Designing a minibinder against a bacterial MIP18 family-like protein

The target is a MIP18 family-like domain-containing protein from Bacteria, shown here as a sequence that may be one domain of it. The binder is an 87-residue minibinder. Structures and outcomes alike were computed, not measured, so whether any of these designs really binds is unknown.

Target sequence: MEEKLMRALHEVLDPEYPVNVVDLGLVRGVAYDKGKARVRLTFTSLGCPCTEIIKEDIRNRLLQVEGVQEVEIEEVFEPWSAEDISPKGRLILLQLGVT

Starting design: SIRMIIAALRELKRRAEVIAESEDEEVQFYARHLDRVLSYFIEFVEENEDEEDDEEFRRQRAEELEKLRRYQRYLEMKAREAAEAAQ

A model of the two together, with the target as the first chain:
Amino acid sequence: MEEKLMRALHEVLDPEYPVNVVDLGLVRGVAYDKGKARVRLTFTSLGCPCTEIIKEDIRNRLLQVEGVQEVEIEEVFEPWSAEDISPKGRLILLQLGVT
Amino acid sequence: SIRMIIAALRELKRRAEVIAESEDEEVQFYARHLDRVLSYFIEFVEENEDEEDDEEFRRQRAEELEKLRRYQRYLEMKAREAAEAAQ
């Protein structure tokens, strides 16, 4: 189940960069228990309005996964840095002119 | 000015809406996402126009606009690549 949740999260994009939340390093963990998906999401400085978009998109996407009835998003205070971005995510940002 | 930022966001949204009609599924996906994000930011800025005198508020909105301009350019690049691959 957790592998399915992570795969689904690769389809959720950041609202300011066309990079999914997993490749951007925002997802810090996933869990599943009795129809409830839990996502640990790191807090970033990418503008206040973006947080609600990301959470709404995560919830909507995971509710489409078979066996998921409820989604809980936990915002964690783990440091985020550019080193958390995957090689694929770095390539997209380079094409945008963000290095 | 806040009005200039709103106008710029609306122009980006118009361009994204055109690209959203692409036959390429990946291009459609990005274009529809950007269109929805732009709608959100337009509404947010319009609801907060009374913050015009707040320099930090204006600066943050201008920074967001610049990021979304980069996203639009990326989307246009992907649309061109998809069109070339279809030849």

The starting design met the target through its helices 2 and 3. In helix 2, binder residues F29, Y30, H33 and V37 lay along the target's loop from L13 to P18, R36 formed a salt bridge with the target's D57, and Y40, F41 and F44 gathered around the target's P49. In helix 3, K67 paired with the target's E16, while Y71 and Y74 covered the target's P18, with Y74 reaching on to I92, Q95 and L96. E64 sat close to the target's E16, an acid near an acid. Each trial below made one replacement in the current lead, which at first was this design.

Trial 1. The replacement was Y40F, in helix 2. Y40 packed against the target's P49 and I53 and hydrogen-bonded to the backbone of P49. With Y40F made, binding to the target was predicted to be comparable, and the lead stayed as it was. F40 kept both packing contacts and lost only the hydrogen bond. That bond was probably worth little here, perhaps because phenylalanine is just as good at covering a greasy patch.

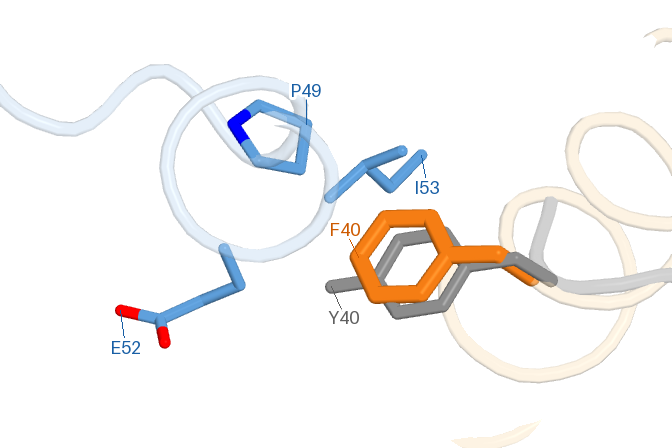
Y40F, with the old side chain in gray, the new one in orange and the target's P49, E52 and I53 in blue. In every panel, a dashed line is a polar contact in that particular model; the description keeps to bonds found in a majority of the models.

Trial 2. The replacement was L68S, in helix 3. L68 sat at the edge of the interface, with only slight contact to the target's P15 and E16. Introduced into this binder, L68S was predicted to be a setback for binding, and it was not kept. The model did not place S68 with confidence, so its contacts cannot be read. Losing greasy surface to a small polar side chain is a plausible cause, though such slight contacts do not fully explain the result.

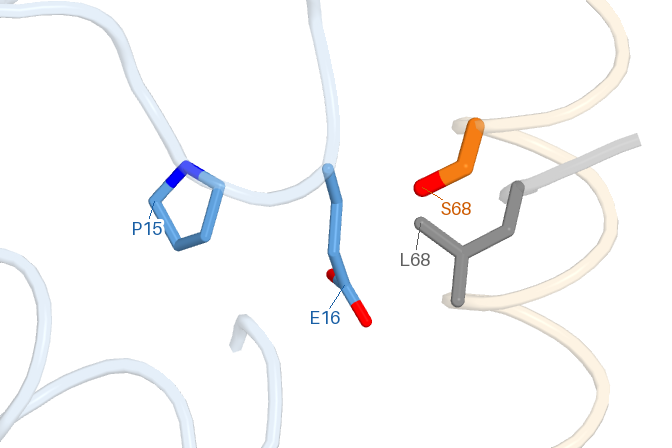
L68S, laid onto the earlier design's pose, with the target's P15 and E16.

Trial 3. The replacement was F29K, in helix 2. F29 packed against the target's L13. Grafting F29K onto the current lead was predicted to leave its grip on the target unchanged, so the lead stood. K29 made no lasting contact with the target. Nearby, the binder's H33 gave up its packing on P15 for a hydrogen bond to D57, and V37 gained contact with I53. These gains may have offset the lost aromatic packing.

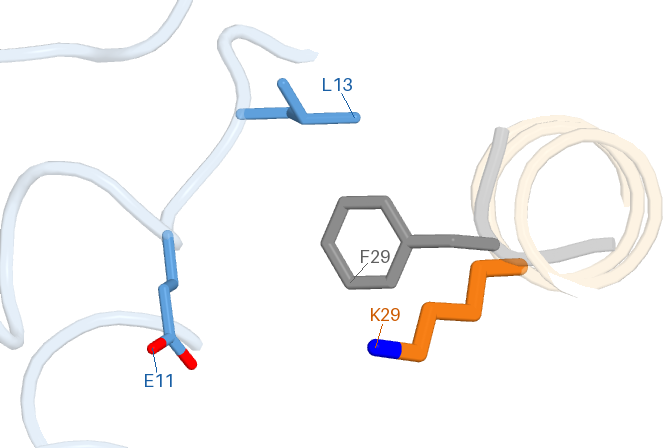
F29K, with the target's E11 and L13.

Trial 4. The replacement was Y71F, in helix 3. Y71 packed against the target's Y17 and P18. With Y71F in place, affinity for the target was predicted to increase, and the replacement was carried forward into a new lead. F71 still covered Y17 and P18 and now touched E16 as well. The binder's H33 lost its packing on P15 but gained a hydrogen bond to the backbone of D14. Y71 had shown no hydrogen bond to the target, so shedding its hydroxyl probably cost nothing and left a greasier face against the loop.

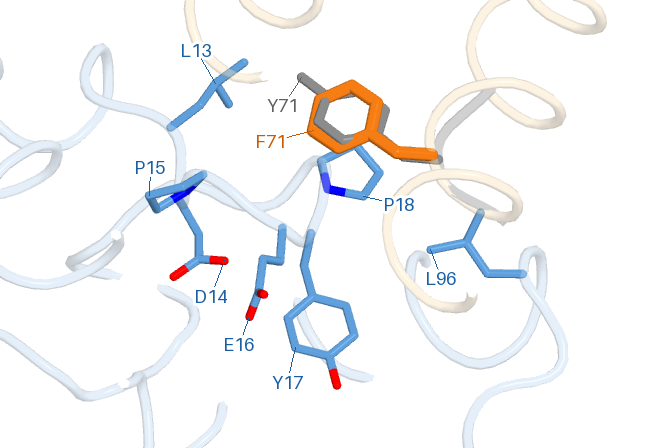
Y71F, with the target's L13, D14, P15, E16, Y17, P18 and L96.

Trial 5. The replacement was Y74W, further along helix 3. In the current lead, Y74 packed against the target's P18, I92 and L96. If Y74W was made, binding to the target was likely to be better, by the model's prediction, and W74 joined the lead. It held all three contacts, added packing on Q95 and formed a hydrogen bond with that residue. The larger aromatic ring system, which also carries a polar group, probably suited this mixed surface.

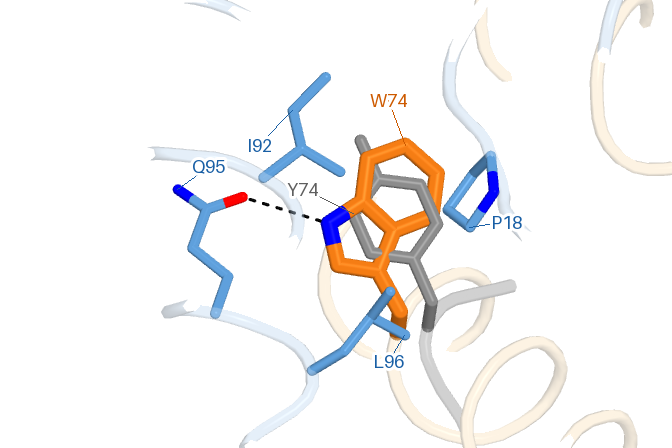
Y74W, with the target's P18, I92, Q95 and L96.

Trial 6. The replacement was Y40I, returning to helix 2. Y40 packed against the target's P49 and I53, and in this lead it no longer showed a hydrogen bond to the target. Introduced into this binder, Y40I was predicted to be an improvement for binding, and it was carried forward. I40 touched the same two residues, so the contacts do not explain the gain. A compact, greasy side chain may simply fit better here than a flat ring.

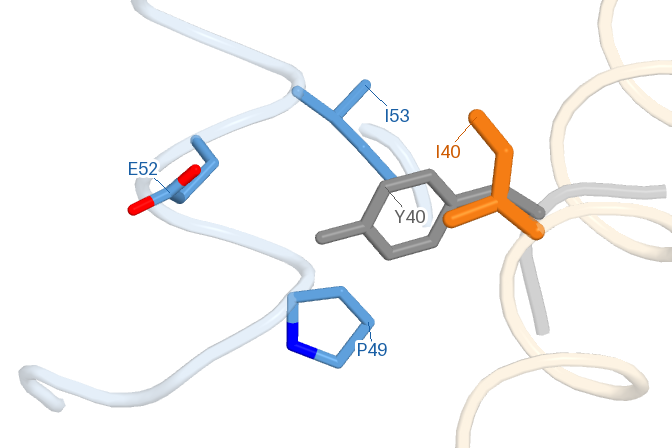
Y40I, with the target's P49, E52 and I53.

Trial 7. The replacement was F41Y, next to the new I40. F41 packed against the target's E16, P49 and C50. Grafting F41Y onto the current lead was predicted to leave its grip on the target unchanged, and F41 was retained. Y41 gained a hydrogen bond to E16 and packing on I53, but lost C50, while the binder's I40 lost its contact with P49. The new polar contact was probably balanced by the packing given up.

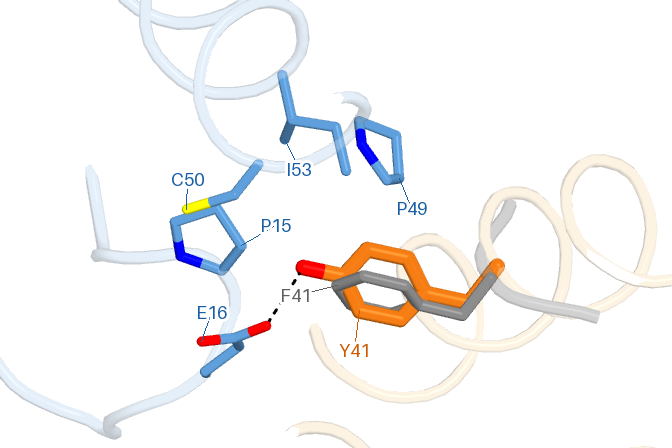
F41Y, with the target's P15, E16, P49, C50 and I53.

Trial 8. The replacement was F44Y, one turn further along helix 2. F44 packed against the target's P49. With F44Y in place, affinity for the target was predicted to stay put, and the lead did not change. Y44 kept P49 and also touched C48, with no hydrogen bond to the target. The ring probably does most of the work here, with the added hydroxyl counting for little.

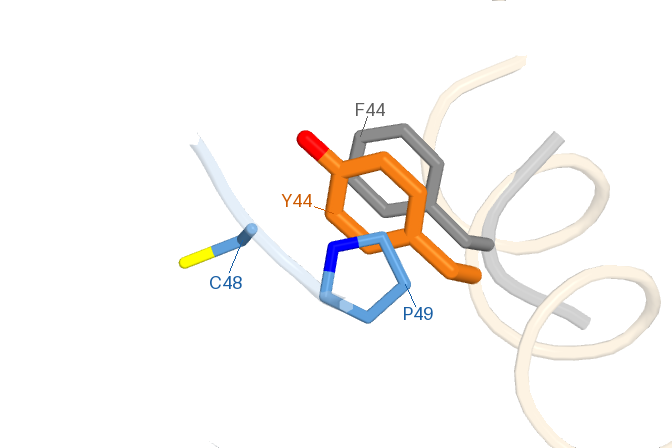
F44Y, with the target's C48 and P49.

Trial 9. The replacement was E64Y, in helix 3. E64 lay near the target's E16, two negative charges side by side. With E64Y made, binding to the target was predicted to be far poorer, and the replacement was dropped. Y64 packed against E16 and C50, but the binder's I40 lost P49, and F41 lost both E16 and C50. The bulky ring probably crowded out neighbors that had been doing useful work.

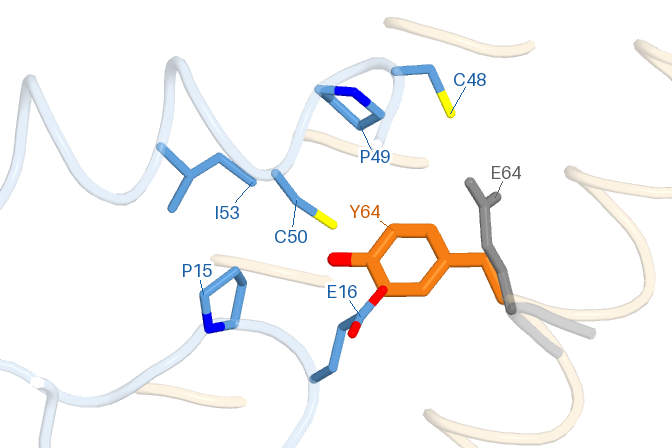
E64Y, with the target's P15, E16, C48, P49, C50 and I53.

Trial 10. The replacement was F71D, at the position changed in trial 4. F71 packed against the target's E16, Y17 and P18. Introduced into this binder, F71D was predicted to be a large setback for binding, and F71 stayed. D71 made only faint contact with E16, Y17, P18 and L96. The binder's R70 picked up L96 and V98, but I40 lost P49, and F41 lost E16 and P49. A small, negatively charged side chain was probably a poor match for a greasy loop that also carries an acid.

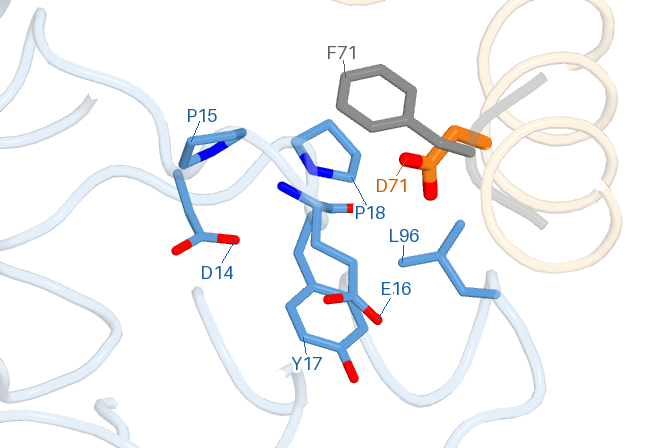
F71D, with the target's D14, P15, E16, Y17, P18 and L96.

Trial 11. The replacement was K67P, in helix 3. K67 packed against the target's E16 and Y17 and formed a salt bridge with E16. Grafting K67P onto the current lead was predicted to loosen its grip on the target greatly, and K67 was retained. P67 still packed against both residues, and the binder's R70 gained a hydrogen bond to the backbone of L96, but the salt bridge was gone and F41 lost E16. The missing positive charge is a likely cause, though proline also tends to disrupt a helix, and this trial cannot separate the two.

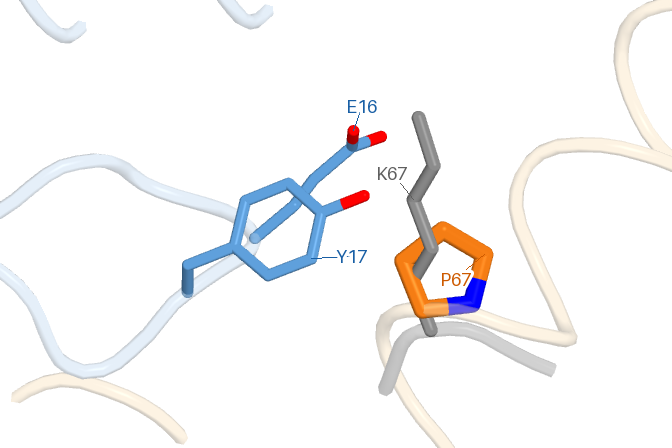
K67P, with the target's E16 and Y17.

Trial 12. The replacement was V37S, in helix 2. V37 packed against the target's P15. With V37S in place, affinity for the target was predicted to decrease, so V37 was kept. S37 still touched P15 and added a hydrogen bond to its backbone. That bond probably did not repay the greasy surface lost against a proline.

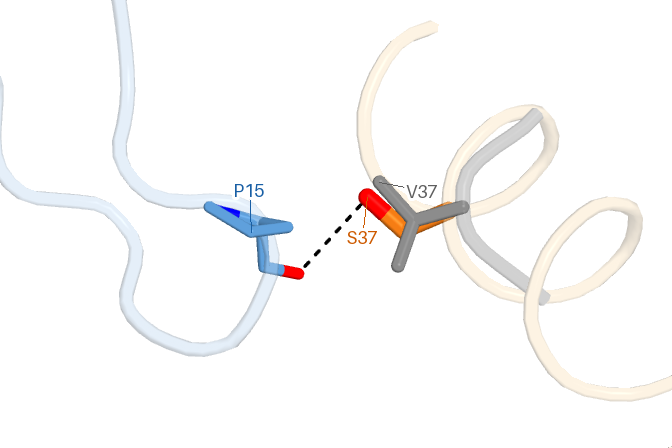
V37S, with the target's P15.

Trial 13. The replacement was R73N, in helix 3. R73 made no lasting contact with the target. If R73N was made, binding to the target was predicted to be comparable, and the lead stood. N73 made no lasting contact either, though the binder's F41 gained packing on I53. The position probably lies too far from the target's surface to matter much.

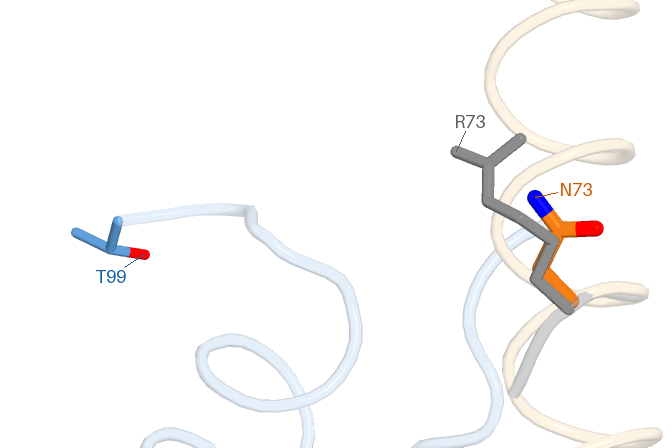
R73N, with the target's T99.

Trial 14. The replacement was E64S, at the position tried in trial 9. E64 was still held near the target's E16, like charge facing like charge. Introduced into this binder, E64S was predicted to be an improvement for binding, and it was carried forward. S64 formed a hydrogen bond with E16, and the binder's R70 gained one to the backbone of L96. Serine probably helped by removing the repulsion without adding bulk, since tyrosine also removed the charge and fared badly.

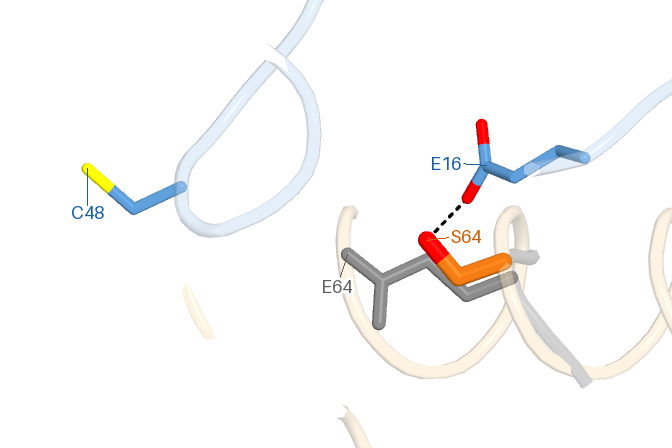
E64S, with the target's E16 and C48.

Trial 15. The replacement was F29R, at the position tried in trial 3. F29 packed against the target's L13. Grafting F29R onto the current lead was predicted to leave its grip on the target unchanged, and F29 remained. R29 gave up L13 and hydrogen-bonded to the backbone of E11. One modest contact was probably exchanged for another.

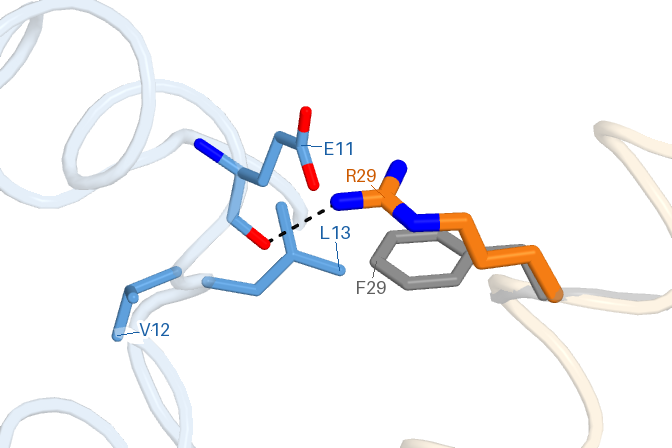
F29R, with the target's E11, V12 and L13.

Trial 16. The replacement was F44Y, repeated now that the lead carried S64. F44 packed against the target's C48 and P49. With F44Y in place, affinity for the target was again predicted to stay put, and F44 was kept. Y44 touched the same two residues, which fits the idea that the ring matters more than the hydroxyl.

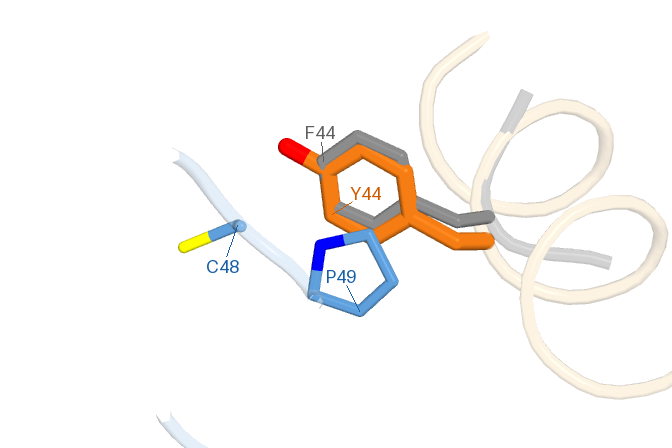
F44Y in the lead carrying S64, with the target's C48 and P49.

Trial 17. The replacement was R61M, near the start of helix 3. R61 made no lasting contact with the target. With R61M made, binding to the target was predicted to be comparable, and R61 stayed. M61 only grazed C48, probably too little contact to shift the balance.

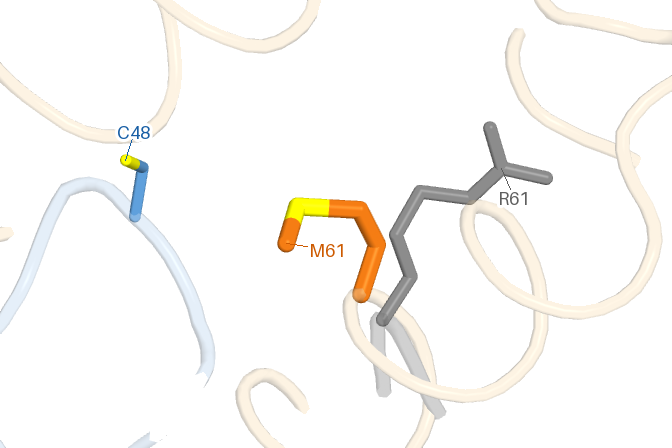
R61M, with the target's C48.

The best design overall was the lead from trial 14, which carried Y71F, Y74W, Y40I and E64S. It was predicted to bind far better than the starting design, and its modelled interface was confident.

Final design: SIRMIIAALRELKRRAEVIAESEDEEVQFYARHLDRVLSIFIEFVEENEDEEDDEEFRRQRAESLEKLRRFQRWLEMKAREAAEAAQ

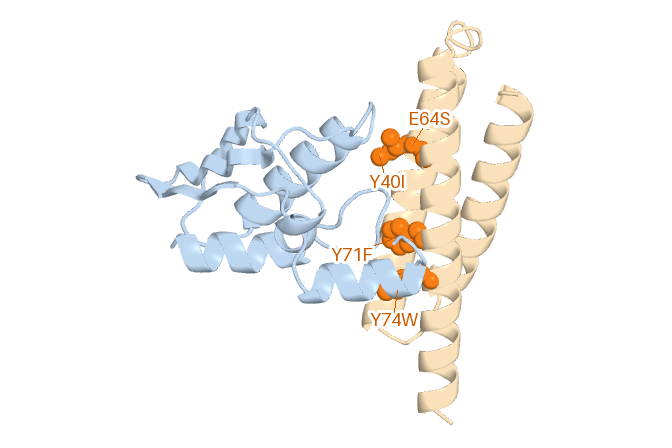
The whole final complex, with the target in pale blue, the binder in pale orange and the side chains that differ from the start as orange spheres.

What this target wants from a binder, as far as the predictions go, is a mostly greasy face with a few well-placed polar contacts. Against the target's loop from P15 to P18, they favor phenylalanine at binder position 71, where aspartate fared very badly, and valine over serine at 37. Leucine was favored over serine at 68, though the contacts explain that less clearly. Where P18 meets I92, Q95 and L96, a large aromatic residue at 74 did best, tryptophan ahead of tyrosine. Around P49 and I53, isoleucine at 40 beat tyrosine, for reasons the contacts leave open. Positions 41 and 44 accepted phenylalanine or tyrosine equally, and nothing other than an aromatic was tried there.

The target's E16 calls for care. The predictions favor keeping lysine at 67, where proline removed the salt bridge, and placing a small polar residue at 64. Glutamate there put like charges together, and tyrosine, though uncharged, came with lost packing nearby. Position 29 tolerated phenylalanine, lysine or arginine, and the single changes tried at 61 and 73 made little difference. Y30, H33, R36, R70 and M77 also touched the target in the final model, but none was varied, so their importance is untested. The things to avoid are acids facing E16 or the greasy loop, bulk at 64, and polar replacements that give up packing on the prolines.